Researcher: The target is translation initiation factor 1 (eIF-1/SUI1) from Cyanophyceae: MTKNRVVYREFGVPEEDDSDNNVVDLPPQQQNPRIQVTRRGKGGKTVTEVTGFQTTPENLAKLTKQLKNQCGTGGTSKEQAIEIQGDCSQKILQILLGLGYKAKISGK

The starting antibody Fv is: VH: QITLKESGPTLVKPTQTLTLTCTFSGFSLDDDILPVSWIRQPPGKALEWLASIDFLDYKAYNPSLKSRLTVTKDTSKNQVVLTMTNMDPVDTATYYCARAEYTSFAYWGQGTLVTVSS VL: DIQMTQSPSSLSTSVGDRVTITCRASQDIDTLLAWYQQKPGKAPKLLIYDASTLQSGVASRFSGSGSGTDFTFTISSLQPEDVATYFCQQGTPPPVTFGQGTKLEIK

This is the structural model for those sequences.
């Protein structure tokens, strides 16, 4: 899945070398997350999936927590993706753009 | 109830380092996702964005000023701190902190005028 | 960096008149554009975001339109309290840039 092992850290911390084990942490303006609303599971329940992150699992989990709070619903994260219950695509787009991500909604 | 207030020196000599603090209330950088930014305005001139910092500690800087700028946060005090090195009279401006709402700045501090002069 | 070119630089007109201010981006910014009002000695006030969406609590006489590179801000019927400088701002990922402003006065 992830091919790129470049680690970028902002300000004052020595950049970790490329030998860091599988750590990817790009600044938001270098990430292109894609937002897609899909139906999953029994009954065709709607979920909003956000893919294409290049960040640490810790940062992805923190972002997921905040997206759940802002959308008022449940969600989870794994493998550079976030899944939020329901259709929260427009709010998630606005939030990610405000954070500096090059985010787009796909499958329009 | 979101408020922001800038504090720091109002007079700085050339070559000195400016340190400004933004103190805010009504949100927390740990609990609120959207960035806090520093923006300045020289008298009679356009606004110029300087730096932003978000809840994940990602920082962005104006490329033309990046070598002079440092932004940090202290979430326990609800503060964001800007440091700008090697001040020059051209840096005389009102300095604002602002909070984004999406891609726009919906909340601004009152601003603090910093004069750089011998 | 994306340059924002705003026109006119100043405008003097009468109460009740329609005011139009334009902003041009040097690159396609989709609809990621905001408009601000600033009165002397005060911080900017956000009026419009996402090119055309009115900020909560802002009077309906203010409106915005456009996408891509060409954007228009309109005051449908100028009021005395609208005397201010108006700025556009592109809202793409950093670096953030602002227009140089339009000073609006009443004759």
């Amino acid at each position: 899945m992830t091919k790129n092992r470049v680690v970028y850290r902002e300000f004052g911390v020595p950049e970790e070398d490329d030998s860091d084990n599988n750590v990817v942490d790009l600044p938001p303006q270098q990430q292109n997350p894609r937002i897609q609303v899909t139906r999953r599971g029994k009954g065709g329940k709607t979920v909003t999936e956000v893919t294409g992150f290049q960040t640490t699992p810790e940062n992805l989990a923190k972002l997921t927590k905040q997206l759940k709070n802002q959308c008022g619903t449940g969600g989870t994260s794994k493998e550079q993706a976030i899944e939020i219950q329901g259709d929260c695509s427009q709010k998630i787009l606005q939030i990610l753009l405000g954070l500096g991500y090059k985010a787009k909604i796909s499958g329009k | 109830q979101i408020t922001l207030k800038e504090s720091g020196p109002t007079l700085v000599k050339p070559t000195q380092t400016l340190t400004l603090t933004c103190t805010f209330s009504g949100f927390s950088l740990d609990d609120d996702i959207l960035p806090v930014s520093w923006i300045r305005q020289p008298p009679g001139k356009a606004l110029e964005w300087l730096a932003s910092i978000d809840f994940l500690d990602y920082k962005a800087y104006n490329p033309s000023l990046k070598s002079r700028l440092t932004v940090t946060k202290d979430t326990s005090k609800n503060q964001v701190v800007l440091t700008m090195t090697n001040m020059d009279p051209v840096d005389t401006a009102t300095y604002y902190c602002a909070r984004a709402e999406y891609t726009s700045f919906a909340y601004w501090g009152q601003g603090t005028l910093v004069t750089v002069s011998s | 960096d994306i340059q924002m070119t705003q026109s006119p630089s100043s405008l003097s007109t009468s109460v009740g008149d329609r005011v139009t201010i334009t902003c041009r981006a040097s690159q396609d910014i989709d609809t990621l554009l905001a408009w601000y009002q600033q009165k002397p000695g005060k911080a900017p006030k956000l009026l419009i975001y996402d090119a055309s969406t009115l900020q909560s609590g802002v009077a309906s006489r203010f409106s915005g339109s456009g996408s891509g590179t060409d954007f228009t801000f309109t005051i449908s019927s100028l009021q005395p309290e609208d005397v201010a400088t108006y700025f556009c701002q592109q809202g793409t990922p950093p670096p953030v840039t602002f227009g140089q402003g339009t000073k609006l006065e009443i004759k």

Where do they meet?

Modeller: The Fv covers helical stretches at target Asn59 to Gln70 and Lys91 to Leu99, plus nearby loops, notably Asp25 to Gln29. All structures and binding effects here are computed, not measured. Numbering is sequential along each chain. Binder residues carry VH or VL, and unlabelled residues are the target's.

Researcher: The first trial is VH p.Phe55Met + p.Leu56Tyr + p.Lys59Arg. VH Phe55 contacts Lys62, Leu63, Gln66 and Leu99, VH Leu56 meets Asn59 and Lys62, and VH Lys59 has no steady partner. Is predicted binding tighter or looser?

Modeller: Far looser, with no reliable pose, so the start remains the running best. Reshaping CDR-H2 probably spoils its fit against the helices.

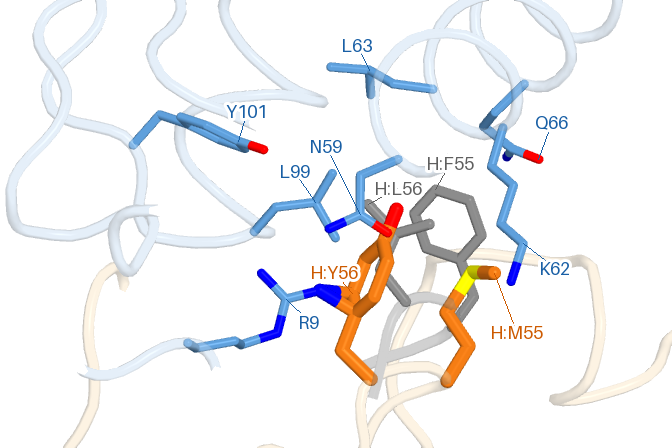
VH p.Phe55Met + p.Leu56Tyr near Asn59, Lys62 and Leu63, with old side chains gray, new ones orange and target residues blue. These views use one predicted model apiece and draw its polar contacts as dashes; only those that persist from model to model count as bonds in the text.

Researcher: Take VH p.Lys59Tyr + p.Tyr102Thr, where VH Tyr102 rests on Gln94 and Ile95. Is it true that recognition would suffer?

Modeller: True, it is predicted to suffer badly. VH Tyr59 lies along Tyr8 to Glu10, pairing backbones with Arg9 and Phe11, while VH Thr102 keeps only Gln94. VH Pro35 loses Gly98 and Leu99, so the new contacts may come at the central patch's expense.

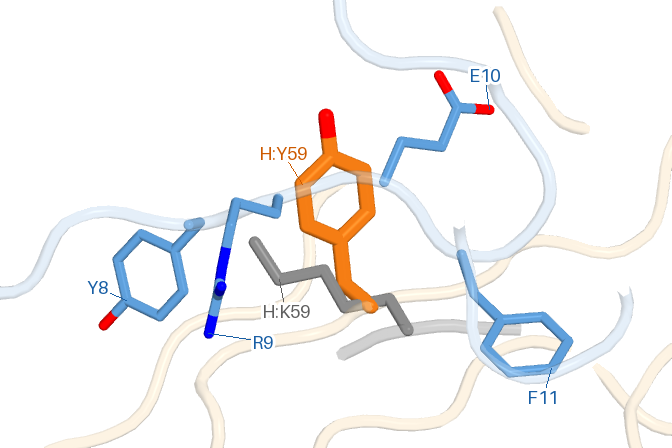
VH p.Lys59Tyr with Tyr8, Arg9, Glu10 and Phe11.

Researcher: How would you classify VH p.Asp32Asn + p.Tyr61Trp + p.Tyr102Arg? Of the old residues, only VH Tyr102 steadily touches the target.

Modeller: Affinity-enhancing in the prediction, and it becomes the running best. VH Arg102 only grazes Gln94 and Gly98, and the other two remain unengaged. VH Ile33 gains Gln70 and VH Leu34 gains Leu99, suggesting that CDR-H1 seats better.

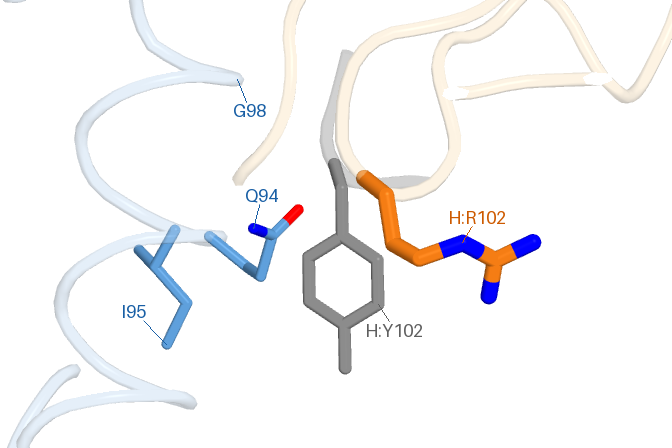
VH p.Tyr102Arg with Gln94, Ile95 and Gly98.

Researcher: Next is VH p.Arg102Gly + p.Thr103Ile + VL p.Pro94Tyr. Beside the lightly engaged arginine, VH Thr103 contacts Leu97, while VL Pro94 brushes Gln29 and Gly100. Tighter or looser than the running best?

Modeller: Looser, as modelled. VL Tyr94 presses on Gln29 and Gly100, and the VH replacements keep their partners. Lost contacts elsewhere, including VH Ile33 with Gln70 and VL Thr92 with Leu97, may outweigh that.

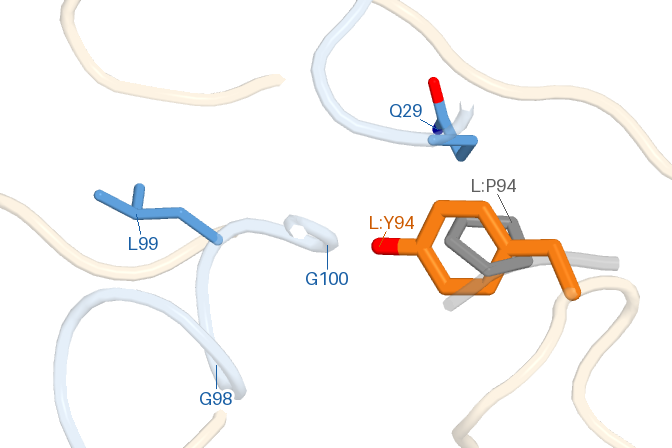
VL p.Pro94Tyr with Gln29 and Gly100.

Researcher: VH Asp54 touches Leu99, VL Thr92 touches Leu97, and VL Pro93 meets Gln29, Gly100 and Lys102. Would VH p.Asp54Leu + VL p.Thr92Met + p.Pro93Ala impair recognition?

Modeller: Yes, severely, by the prediction. No dependable pose emerges, so contacts cannot explain it. The aspartate and proline may help shape their loops.

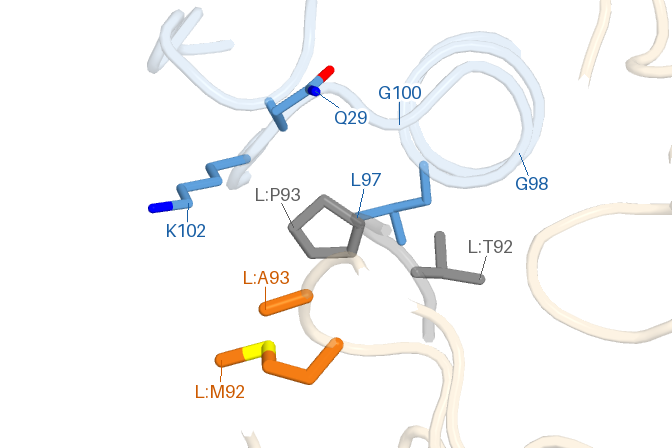
VL p.Thr92Met + p.Pro93Ala laid onto the running best's pose, near Gln29, Leu97 and Lys102.

Researcher: Classify VH p.Tyr58Trp + p.Ala60Ser + VL p.Pro93Asn. VH Tyr58 hydrogen-bonds to Asp25, Thr55 and Asn59 and lies against Pro27 and Pro28. VH Ala60 skims Gln29, which VL Pro93 also contacts.

Modeller: Predicted to reduce affinity. VH Trp58 spreads over Tyr8, Arg9 and Asp25 to Pro28 without those hydrogen bonds, and the other replacements make little or no contact. Extra surface apparently cannot substitute for a well-placed hydroxyl.

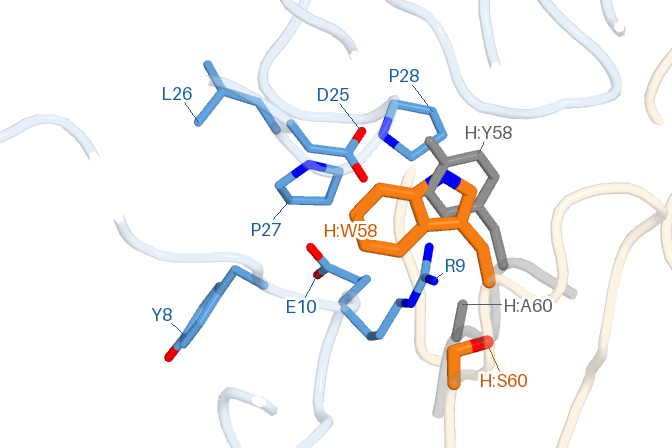
VH p.Tyr58Trp + p.Ala60Ser with Tyr8, Arg9 and Asp25 to Pro28.

Researcher: VH p.Asp54Phe + VL p.Pro93Ser again changes the aspartate on Leu99 and the proline by Gln29. Tighter or looser?

Modeller: Computed binding is much looser. VH Phe54 still reaches Leu99, but VL Ser93 disengages and the Fv docks differently. As with leucine, a larger nonpolar group may fit poorly at VH position 54.

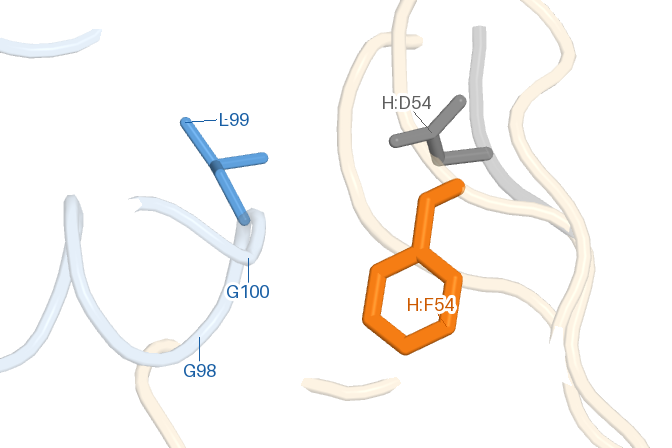
VH p.Asp54Phe near Gly98, Leu99 and Gly100, with the old binder laid onto the new pose.

Researcher: VH Leu34 sits on Gly98 and Leu99, and VH Arg102 grazes Gln94 and Gly98. Suppose I say VH p.Leu34Phe + p.Arg102Tyr impairs recognition?

Modeller: Not true. Predicted recognition improves, making this the running best. VH Tyr102 lies against Gln94 and Ile95 again, while VH Phe34 lightly touches Gln70 and Ile95. The tyrosine ring may cover this helix better than flexible arginine, though neither replacement is isolated.

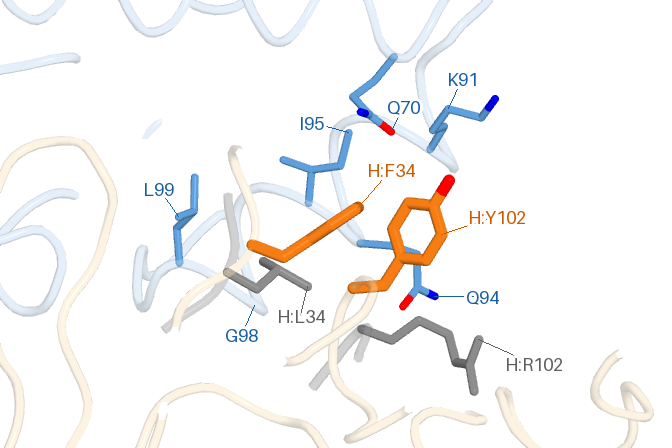
VH p.Leu34Phe + p.Arg102Tyr with Gln70, Gln94 and Ile95.

Researcher: Which class fits VH p.Asn32Tyr + p.Ile33Asn + VL p.Pro93Val? VH Asn32 brushes Gln66, VH Ile33 nestles among Gln66, Gln70, Ile95 and Leu99, and VL Pro93 now lacks a steady partner.

Modeller: Strongly affinity-reducing, as computed. The pose shifts, VH Tyr32 meets Gln66 and Gln70, and VH Asn33 retains only a faint touch on Leu99. A polar amide probably suits that hydrophobic patch poorly.

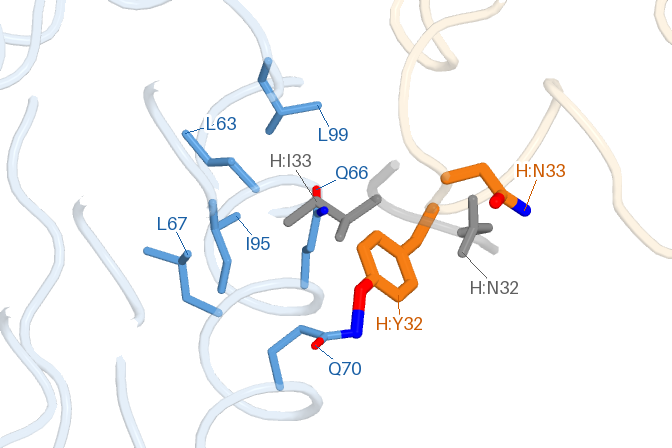
VH p.Asn32Tyr + p.Ile33Asn with Gln66, Gln70, Ile95 and Leu99.

Researcher: VH p.Tyr102Phe + VL p.Asp30Gly changes the ring on Gln94 and Ile95, plus an unengaged aspartate. Tighter or looser?

Modeller: Neither. Predicted affinity roughly matches the running best, which stays. VH Phe102 keeps both partners and adds Lys91, while VL Gly30 remains uninvolved. This hydroxyl seems dispensable.

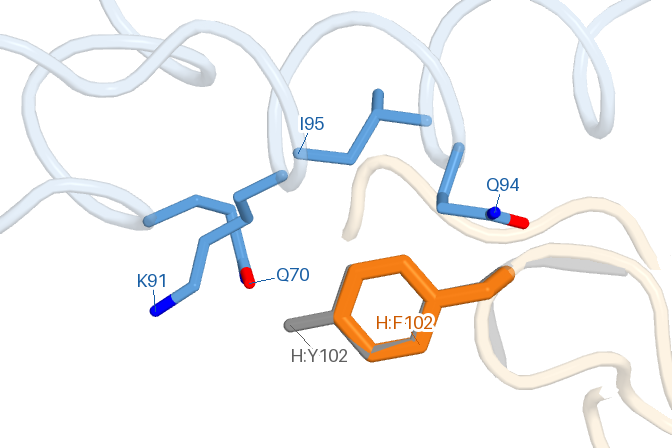
VH p.Tyr102Phe with Lys91, Gln94 and Ile95.

Researcher: VH Ile33 and VH Phe55 both bridge the helices, sharing Gln66 and Leu99. Would VH p.Ile33Leu + p.Phe55Tyr harm recognition?

Modeller: Yes, the expected loss is large. VH Leu33 loses Gln70 and Ile95, and VH Tyr55 keeps only Gln66. Altered branching, an added hydroxyl or both seem enough to upset a close fit.

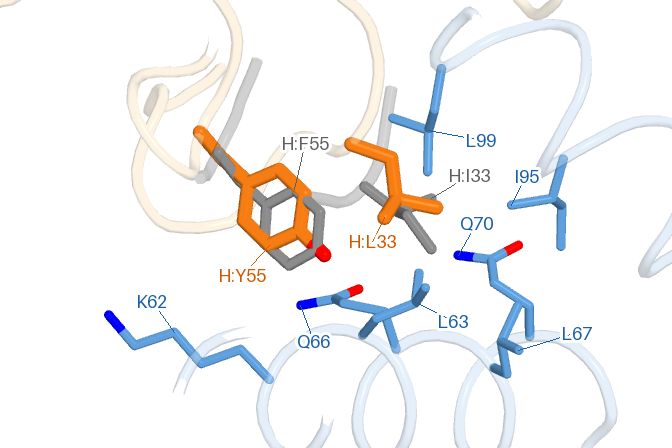
VH p.Ile33Leu + p.Phe55Tyr with Leu63, Gln66, Ile95 and Leu99.

Researcher: Classify VH p.Asp31Thr + p.Asn32Asp + VL p.Leu32Phe. Both old VH residues skim Gln66, and VL Leu32 contacts Leu97.

Modeller: Predicted to enhance affinity, so all three carry forward. VL Phe32 spans Leu93, Gln94 and Leu97, while VH Thr31 still skims Gln66 and VH Asp32 has no steady contact. Broader coverage of the helix is a plausible cause, although VH Phe55 loses Leu99.

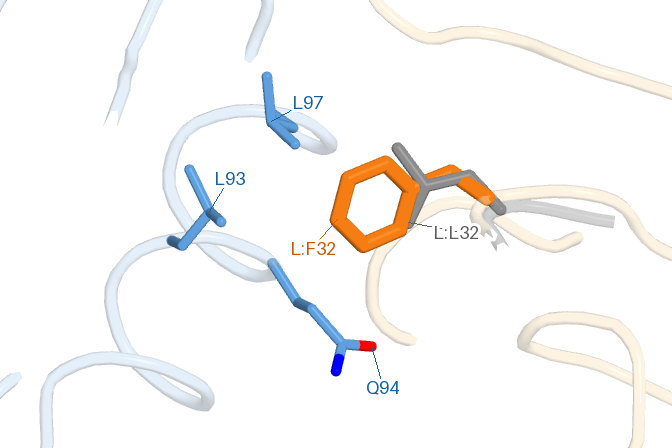
VL p.Leu32Phe with Leu93, Gln94 and Leu97.

Researcher: Now VH Lys59 has a backbone hydrogen bond to Gln29, VH Tyr102 covers Lys91, Gln94 and Ile95, and VL Thr92 touches Leu97. Is VH p.Lys59Leu + p.Tyr102Asn + VL p.Thr92Leu tighter or looser?

Modeller: Looser, in the prediction. VH Leu59 trades Gln29 for Tyr8, VL Leu92 keeps Leu97, and VH Asn102 hydrogen-bonds to Gln94 but reaches nothing else. That bond probably cannot repay the lost contacts.

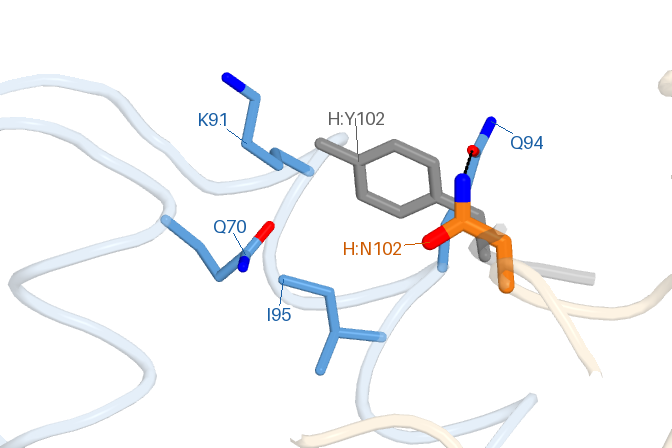
VH p.Tyr102Asn with Lys91, Gln94 and Ile95.

Researcher: VH p.Ile33Phe + p.Leu56His + p.Tyr58Lys replaces the isoleucine between the helices, the leucine on Asn59 and Lys62, and the tyrosine bonded to Asp25, Thr55 and Asn59. Would recognition be impaired?

Modeller: Greatly, as modelled, and no trustworthy pose remains. Crowding between the helices and loss of the tyrosine's bonds are possible causes.

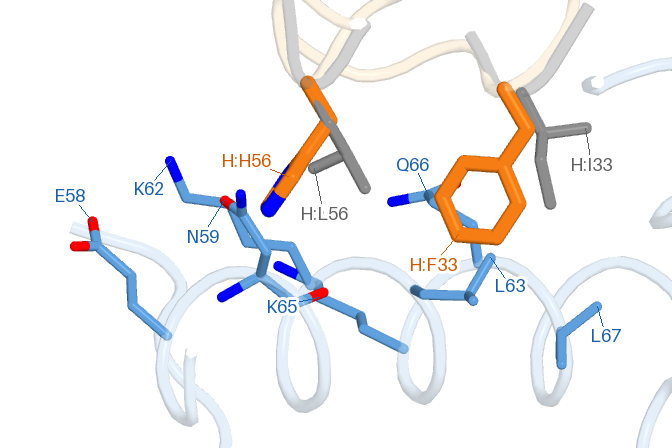
VH p.Ile33Phe + p.Leu56His laid onto the running best's pose, near Asn59, Lys62 and Gln66.

Researcher: How does VH p.Phe34Leu + p.Tyr58Phe + VL p.Phe32Tyr classify? Besides that same tyrosine, it alters the VH ring on Gln70 and the VL ring on Leu93, Gln94 and Leu97.

Modeller: Predicted affinity falls sharply. VH Leu34 disengages, VL Tyr32 keeps only Leu97, and VH Phe58 touches Arg9, Asp25 and Pro28 without hydrogen bonds. Each loss could contribute.

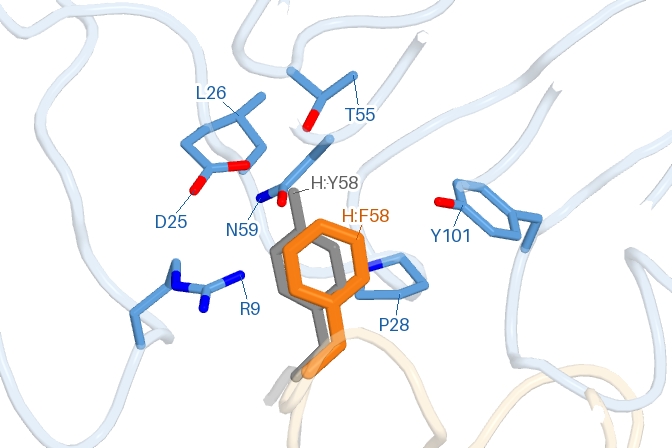
VH p.Tyr58Phe with Asp25, Pro28, Thr55 and Asn59.

Researcher: VH p.Leu56Thr + p.Tyr58Phe changes two partners of Asn59, which also reach Lys62 and the Asp25 loop respectively. Tighter or looser?

Modeller: Far looser by computation, with no settled pose. Shortening the leucine while removing the hydroxyl probably undermines CDR-H2's hold.

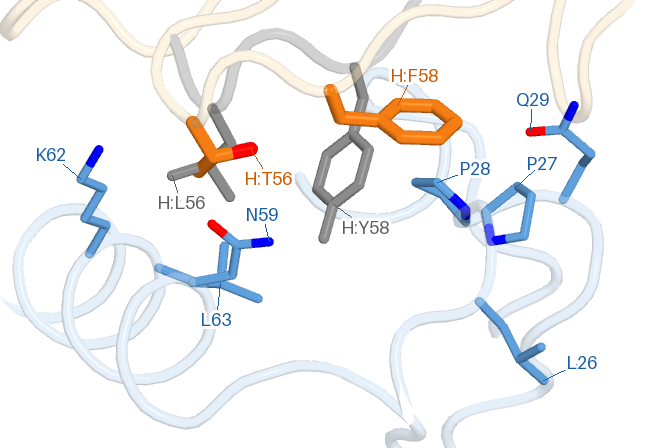
VH p.Leu56Thr + p.Tyr58Phe with Pro27, Pro28, Asn59 and Lys62.

Researcher: Which design is best overall?

Modeller: The one from the twelfth trial: VH: QITLKESGPTLVKPTQTLTLTCTFSGFSLDTDIFPVSWIRQPPGKALEWLASIDFLDYKAWNPSLKSRLTVTKDTSKNQVVLTMTNMDPVDTATYYCARAEYTSFAYWGQGTLVTVSS VL: DIQMTQSPSSLSTSVGDRVTITCRASQDIDTFLAWYQQKPGKAPKLLIYDASTLQSGVASRFSGSGSGTDFTFTISSLQPEDVATYFCQQGTPPPVTFGQGTKLEIK

Its net changes are VH p.Asp31Thr + p.Leu34Phe + p.Tyr61Trp + VL p.Leu32Phe. It is predicted to bind far better than the start, with a confidently modelled interface.

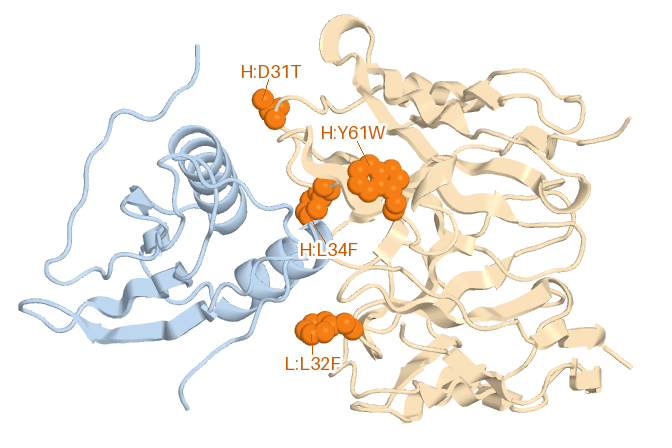
The final complex, with the target pale blue, the binder pale orange and side chains differing from the start as orange spheres.

Researcher: What does this target want from a binder?

Modeller: The predictions favor closely fitted hydrophobic side chains against the helices: VH Ile33 by Leu67, Ile95 and Leu99, VH Phe55 by Leu63, and VH Leu56 by Lys62. They also favor small, polar VH Asp54, and VH Tyr58 with its hydrogen bonds to Asp25, Thr55 and Asn59. Along Lys91 to Leu97, they prefer rings: phenylalanine at VL position 32, and tyrosine or phenylalanine at VH position 102.

Because the replacements come in groups, individual effects remain inferences. Still, the predictions argue against reshaping VH Ile33 or VH Phe55, enlarging VH Asp54, removing the VH Tyr58 hydroxyl, replacing the CDR-L3 prolines, or gaining contacts near Tyr8 and Arg9 at the cost of the main site.